# Refining a minibinder against a ubiquitin-conjugating enzyme family protein

The target is a ubiquitin-conjugating enzyme family protein from Parabasalia, and its partner is a 94-residue minibinder.

Target sequence: MVEPPRNFRLLDELETGEKDQDMPAGISFGLEDYSDMTLTNWIGTIFGMPKTCYDGRVYTIKIVCGPDYPKVAPKVNFVTKINLPFVDKNGHIKPAQFPLLGNWNSSTTILKILTEIYETMKKNPQLPQPSDGTF

Starting binder: SLVELENVLRYAMILLHMMEAASEEEVREYKYLYVKMGKRFKKQLDELAKDPEVKENWEVVVFEVEDTEDSLILTLIGRSKDGSKVFKKKVKKN

Co-folded model of the target and the binder:
Amino acid sequence: MVEPPRNFRLLDELETGEKDQDMPAGISFGLEDYSDMTLTNWIGTIFGMPKTCYDGRVYTIKIVCGPDYPKVAPKVNFVTKINLPFVDKNGHIKPAQFPLLGNWNSSTTILKILTEIYETMKKNPQLPQPSDGTF
Amino acid sequence: SLVELENVLRYAMILLHMMEAASEEEVREYKYLYVKMGKRFKKQLDELAKDPEVKENWEVVVFEVEDTEDSLILTLIGRSKDGSKVFKKKVKKN
């Protein structure tokens, strides 16, 4: 059985993130630095949903896909301040409270991670939020 | 569009860097992926090159996949007319 190497998987994910038609509304992602051929450092963006505690804010999320991705989960942290059950005081996602990272499956993608975050925000529309800023 | 063309040129360049960094054994093991992805980028670039906006702004856009029993050669040449953007790389593995 042959699994695609890391970089083939990540190149597919990059194509997905840059085709807006295939992206859920309010979510985007791409490389932090497009000159970095290692495909390691990614930025996800979630736009705060109208009529929620997130309204008017843009949430930047850093995703680091290490050398053993997708066998090993990426490291994921918020850059933009947010209050969510699975985000610690430094903006890092707590794996014990975020099963996609805590019970990692190699089929899980950057888009799936961001989609799950978006859905959790949607389920918590009135959660008190910190002042706008970064961690 | 010009943005879409530049994105696909960048994807093709990443693929070439991947192939260059890989050993000959790794390229042979995963040759089907290099060829499949290379042909997909070639098809995309060939279609984008027909766009009048691309023709107006780009001097040349070429991606070639040369798949033989004994070797794989991928070649990318992209050059904007004002010279500000150049994508040029050729990688051969036996």

The site centres on a helix near the target's N-terminus, where hydrophobic F8, L11 and L14 lie beside acidic D12, E15 and E18. Target loops flank it, one running from V2 to P5 and another carrying Y34, M37 and L39. The binder meets this surface with its first two helices.

Every structure and binding effect here is computed, not measured. Each new design builds on the best design so far.

## I14R + Y30W

Is complex formation favoured or disfavoured by I14R + Y30W? Strongly disfavoured, the prediction says. Originally, I14 on the binder's first helix rests against target L11, M37 and L39, while Y30 on the second meets target P5. The variant has no reliable placement. Burying a charge in that greasy patch is a plausible cause, though the tryptophan may contribute. Neither change is kept.

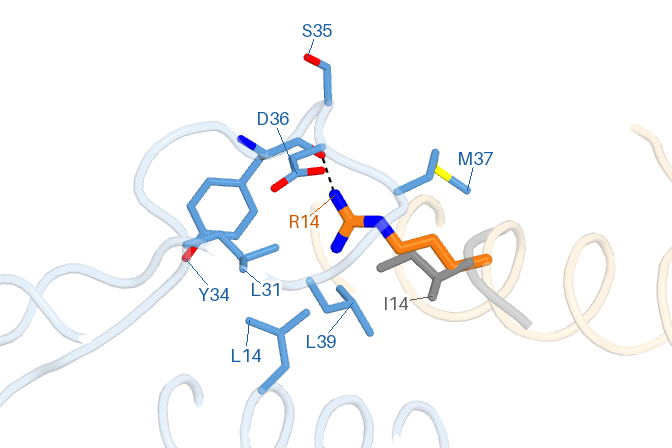
I14R, with the old side chain in gray, the new one in orange and target residues including L14, M37 and L39 in blue. Only one of the repeated predictions is pictured each time, with dashes for its possible hydrogen bonds; the text counts only contacts that most of the models share.

## Y30N + L33F

Would Y30N + L33F make a stronger or weaker binder? Stronger, as modelled. On the second helix, L33 touches target P4 and F8, whereas F33 also reaches V2, E3 and P5. Binder position 30 switches from target P5 to F8, and binder N7 loses its hydrogen bond to target E18. The broad ring may suit the proline-rich loop, but the two changes share the credit, and both carry forward.

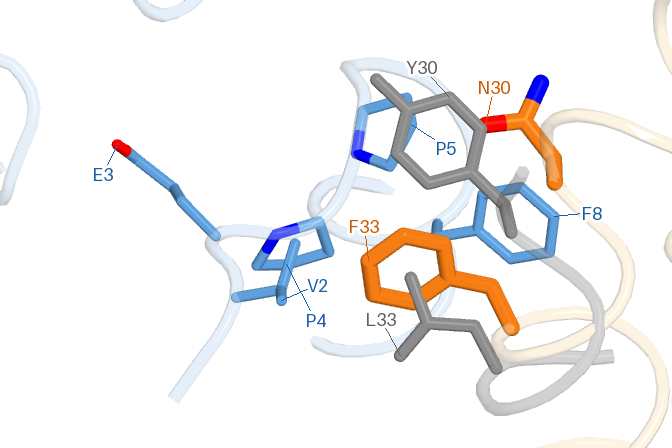
Y30N and L33F beside target V2, E3, P4, P5 and F8.

## H17R + F33V

Would H17R + F33V compromise the binder's hold? Yes, severely, by prediction. H17 on the first helix normally meets target M37, and binder F33 spans the N-terminal loop. With both replaced, no dependable complex emerges. Valine may be too short to cover the loop, and arginine may sit poorly against methionine. Both are dropped.

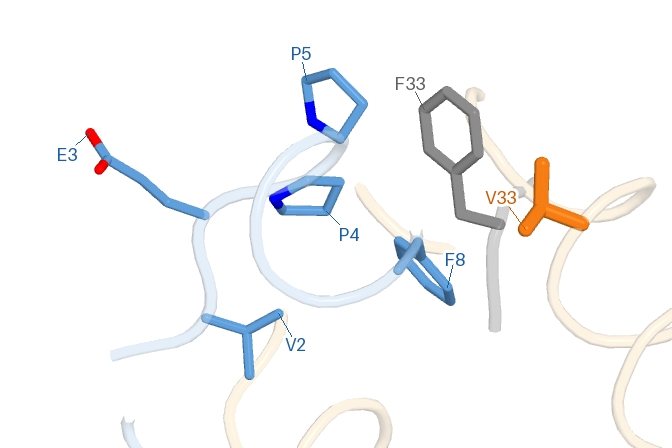
F33V beside the target's V2 to P5 loop and F8.

## K43R

Where does K43R land relative to the best design so far? Below it in predicted binding. Neither lysine nor arginine makes lasting contact with the target from this second-helix position, so the contacts do not explain the decline. Lysine stays.

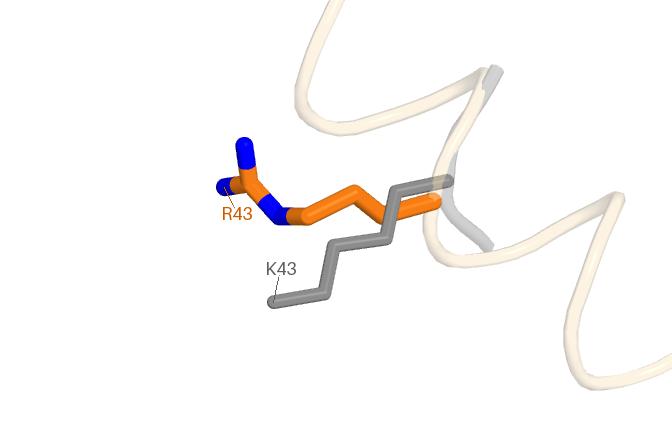
K43R, with no target residue near enough to draw.

## I14L + F33L

Does I14L + F33L favour or disfavour the complex? It is predicted to disfavour it heavily. Binder I14's hydrophobic packing and F33's loop coverage give way to an uncertain arrangement. The starting design accommodates L33, which casts suspicion on I14L: leucine branches differently and may fit poorly against target L11 and L39. That change is not tested alone, however, and both are discarded.

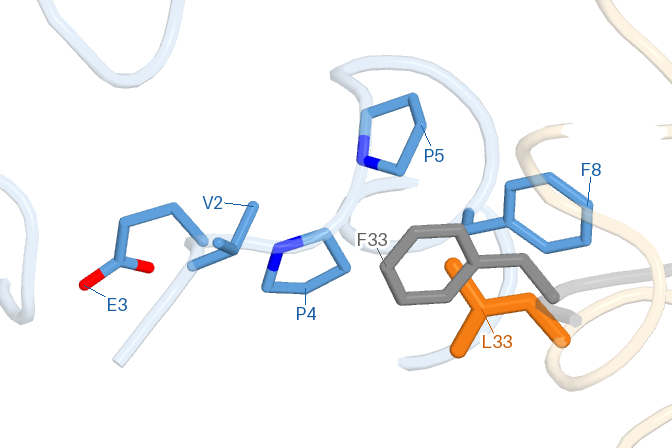
F33L near target V2, E3, P4, P5 and F8.

## Y11H + I14T

Is the binder stronger or weaker with Y11H + I14T? Much weaker, computationally. Y11 on the first helix lies against target L14, E15 and E18, hydrogen bonding to E18. The variant sits elsewhere: H11 meets target T45 and V58, and T14 meets target G26, S28 and F47, with hydrogen bonds to T45 and S28. Smaller, more polar side chains may offer too little to hold the original site. Neither is retained.

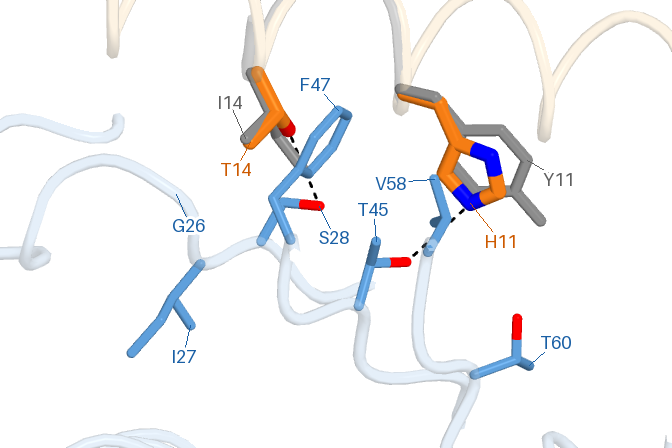
Y11H and I14T near target G26, S28, T45, F47 and V58, with the old binder laid onto the new pose.

## V35R + D70N

Is V35R + D70N likely to loosen the binder's grip? Yes, the modelled grip weakens. Binder positions 35, on the second helix, and 70, in a loop, have no persistent target contact before or after. Binder N7 even regains its hydrogen bond to target E18, so the interface offers no explanation. The pair is set aside.

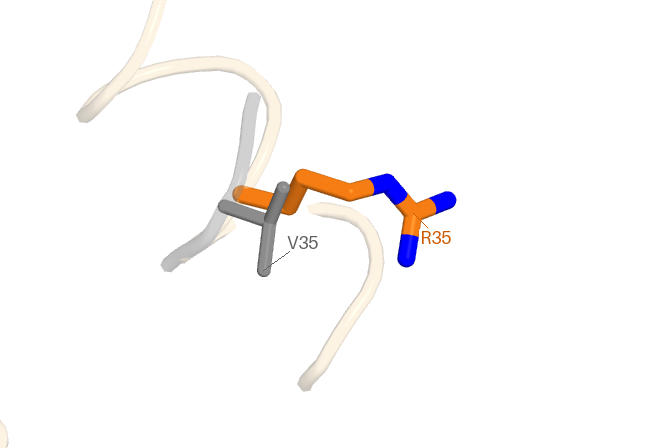
V35R, with no target residue close enough to show.

## R10K + F33M

Where does R10K + F33M stand against the best design so far? Below it, as predicted. On the first helix, K10 keeps arginine's contact with target Y34 but loses the salt bridge to E18. M33 touches only target F8. Binder N30 picks up target P5, while binder Y11 loses its hydrogen bond to target E18. Lost polar contacts and thinner loop coverage could both matter, and neither change stays.

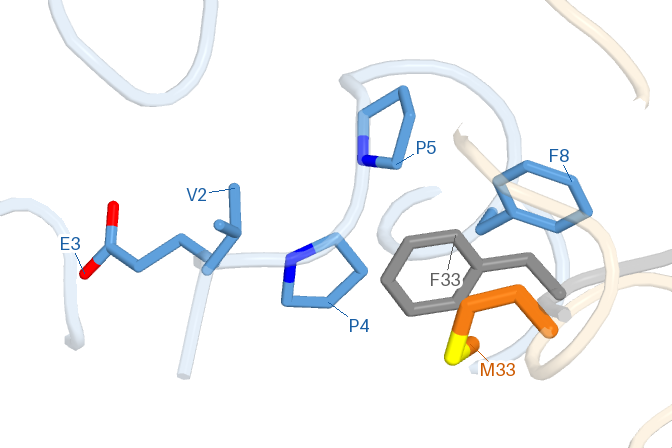
F33M alongside target F8 and the V2 to P5 loop.

## Y34F

Is complex formation helped or hindered by the binder change Y34F? Neither; predicted binding is about the same. Both rings lie against target F8 from the second helix, suggesting that the hydroxyl is dispensable. Binder N7 gains a hydrogen bond to target E18 and binder F41 meets target E15, without clear benefit. This design is not adopted.

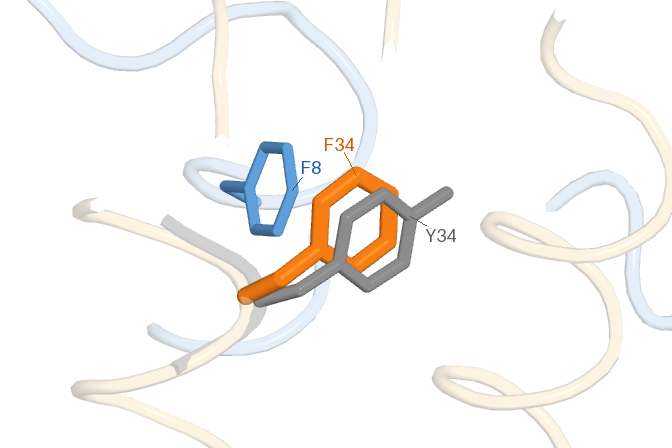
The binder's Y34F next to target F8.

## Y11W + R40Y

Would you call the Y11W + R40Y design stronger or weaker? Far weaker, in the prediction. Beforehand, binder Y11 hydrogen bonds to target E18, and R40 on the second helix forms salt bridges with target D12 and E15. Afterwards the binder cannot be placed with confidence. Tryptophan lacks the hydroxyl and tyrosine lacks the charge, so either could undermine pairing with these acids. Both are dropped.

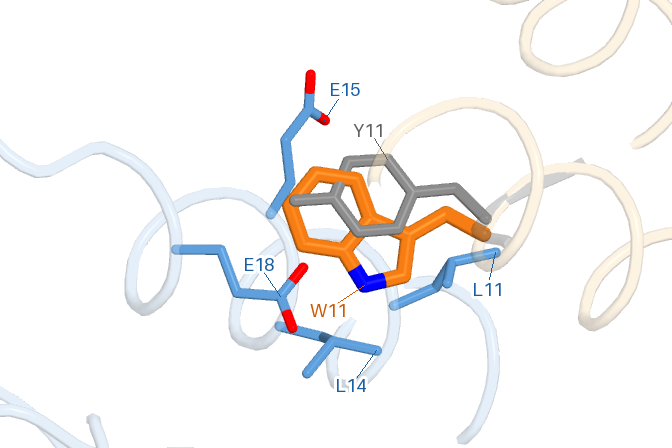
Y11W near target L11, L14, E15 and E18, with the variant laid onto the earlier design's pose.

## F33I + Q44K

Would F33I + Q44K weaken the hold on the target? Yes, a large loss is predicted. Binder F33 covers the target's N-terminal loop, and Q44 on the second helix hydrogen bonds to target E15. Their replacements yield no trustworthy arrangement. Isoleucine may be a poor stand-in for a flat ring, although its effect cannot be separated from the lysine's. Neither carries forward.

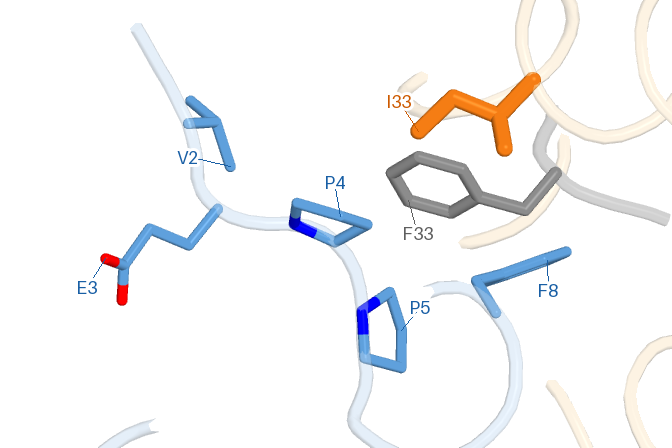
F33I with target V2, E3, P4, P5 and F8.

## N30M + Q44I

Where does N30M + Q44I fall relative to the best design so far? Below it in modelled binding. Binder position 30 trades target F8 for P5, and I44 touches target E15 but cannot make glutamine's hydrogen bond. Elsewhere, binder R10 loses its salt bridge to target E18, binder F41 leaves target L11, and binder R40 comes near the like-charged target K19. Poorer polar pairing may be responsible. Both changes are discarded.

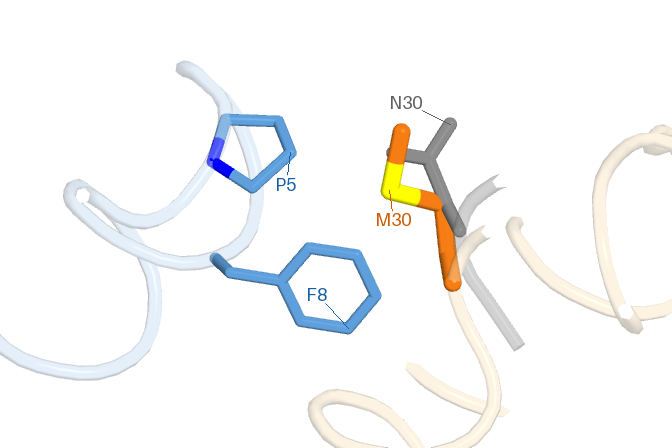
N30M beside target P5 and F8.

## A21Q + Y34F

Is the complex favoured or disfavoured by A21Q + Y34F in the binder? Favoured, according to the prediction. F34 keeps tyrosine's contact with target F8, while position 21 on the first helix has no sustained target contact as either residue. Since Y34F alone makes little difference, the gain seems to come from A21Q or the combination, for reasons the contacts do not reveal. Both changes are kept.

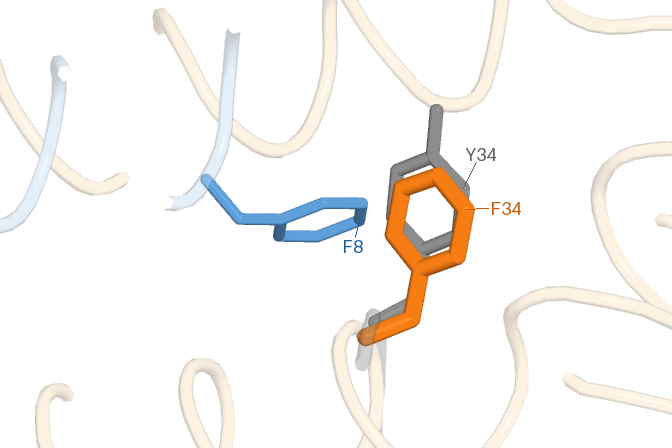
The binder's Y34F against target F8.

## F33V + K36L

Does F33V + K36L give a stronger or weaker binder? A much weaker one is expected. Binder F33 rests on target V2, P4, P5 and F8, while K36, a helical turn away, only grazes target M1. The variant finds no convincing position. Both designs containing F33V end this way, which implicates the missing ring without isolating it. The pair is dropped.

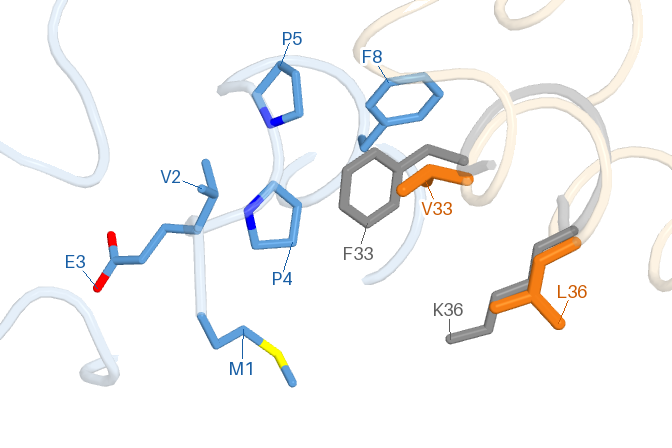
F33V and K36L near target M1 to P5 and F8.

## R40E

Would R40E compromise the binder's hold? Yes, the computed hold loosens. Arginine's salt bridges to target D12 and E15 disappear, and glutamate makes no stable contact in their place. A negative side chain is probably repelled by these acids, so R40 stays.

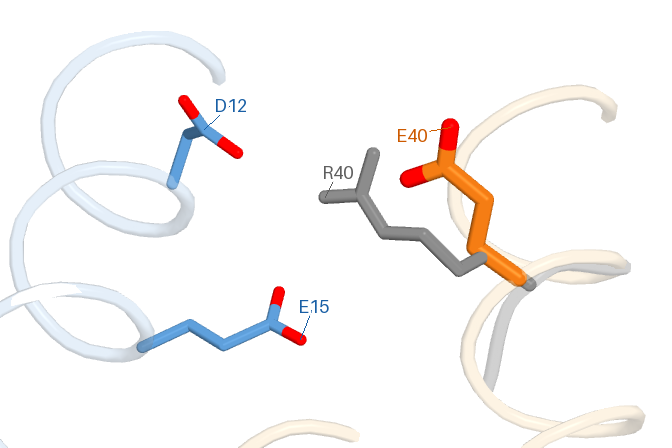
R40E near target D12 and E15.

## K43R with Q21 and F34 in place

Where does K43R land against the best design so far, which now includes A21Q + Y34F? On par in predicted binding. Again, neither side chain consistently reaches the target, and the contacts do not say why the earlier penalty is absent. Lysine remains.

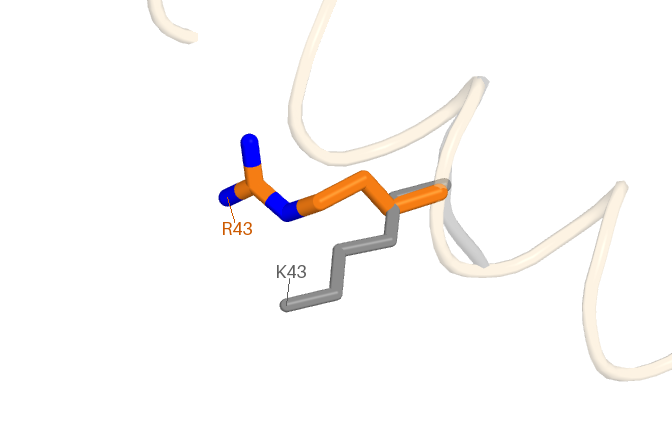
K43R, with no target residue within drawing range.

## Y11R

Is complex formation favoured or disfavoured by Y11R? Strongly favoured, as modelled. Like tyrosine, arginine lies along target L11, L14, E15 and E18, but it replaces the hydrogen bond to E18 with salt bridges to both E15 and E18. Its long stem appears to preserve the packing while its charged tip complements the acids.

Binder M18 also gains contact with target L11, while binder N30 and F41 lose touch with target F8 and L11, respectively. Y11R carries forward.

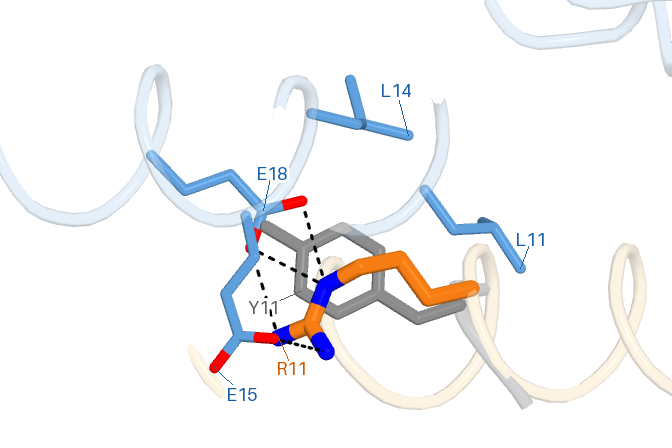
Y11R among target L11, L14, E15 and E18.

## I14V + F34I

Would I14V + F34I leave the binder stronger or weaker? Weaker, by prediction. V14 still meets target L11 and L39, and I34 still meets target F8. However, binder M18 loses target L11 and binder F33 loses target E3, although binder N30 regains target F8. The smaller side chains may fill the interface less snugly. Neither is kept.

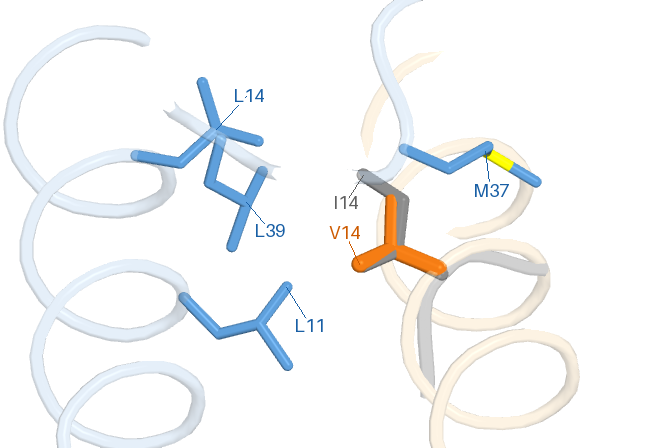
I14V beside target L11, L14, M37 and L39.

## F34D

Is F34D likely to undermine the binder's grip? Yes, the predicted loss is large. Aspartate still touches target F8, but puts a charge where an aromatic partner used to be, probably at a high cost in shed water. Binder M18 loses its contact with target F8, while binder N30 gains one. F34 stays.

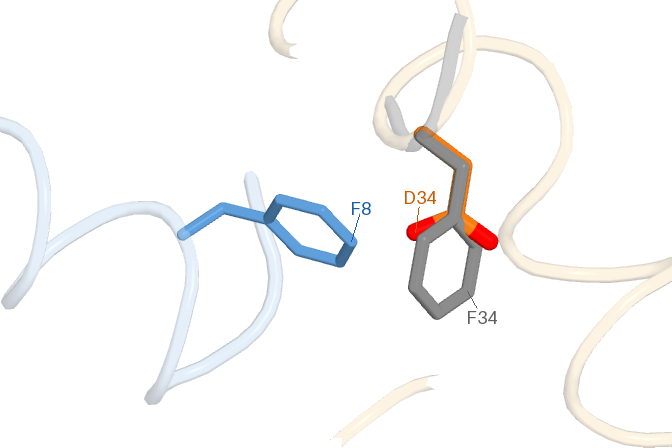
F34D next to target F8.

## What this target wants from a binder

The best design overall carries Y11R + A21Q + Y30N + L33F + Y34F. It is predicted to bind far better than the starting design, with a confidently modelled interface.

Final binder: SLVELENVLRRAMILLHMMEQASEEEVRENKYFFVKMGKRFKKQLDELAKDPEVKENWEVVVFEVEDTEDSLILTLIGRSKDGSKVFKKKVKKN

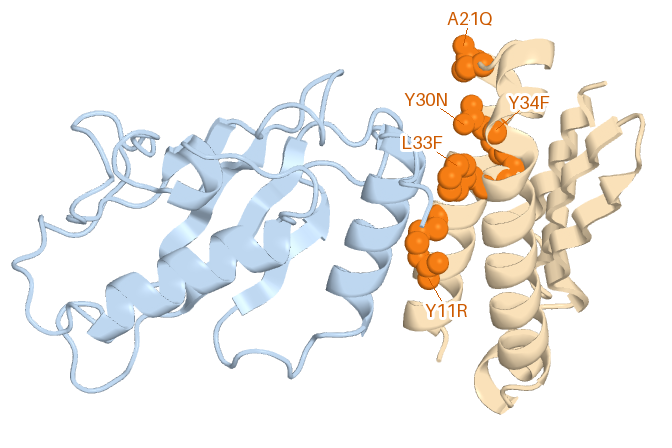
The final complex, with the target in pale blue, the binder in pale orange and side chains that differ from the start as orange spheres.

The predictions favour a hydrophobic centre over target F8 and L11, supplied by binder I14, L15, M18, F34 and M37, with binder F33 extending the cover across the target's N-terminal loop. Binder position 34 accepts phenylalanine or tyrosine, but fares badly with aspartate. Every design that replaces I14 or F33 does worse, so both look worth preserving, although each such design includes a second change.

Beside that centre, the predictions favour positive charge facing the target's acids: binder R11 for target E15 and E18, and binder R40 for target D12 and E15. Single changes support both arginines, and binder Q44 adds a hydrogen bond to target E15.

The modelled results argue against putting charge into the hydrophobic centre, shrinking its side chains or facing the acidic patch with another acid. They also suggest checking changes away from the interface, which can shift predicted binding without any steady contact with the target.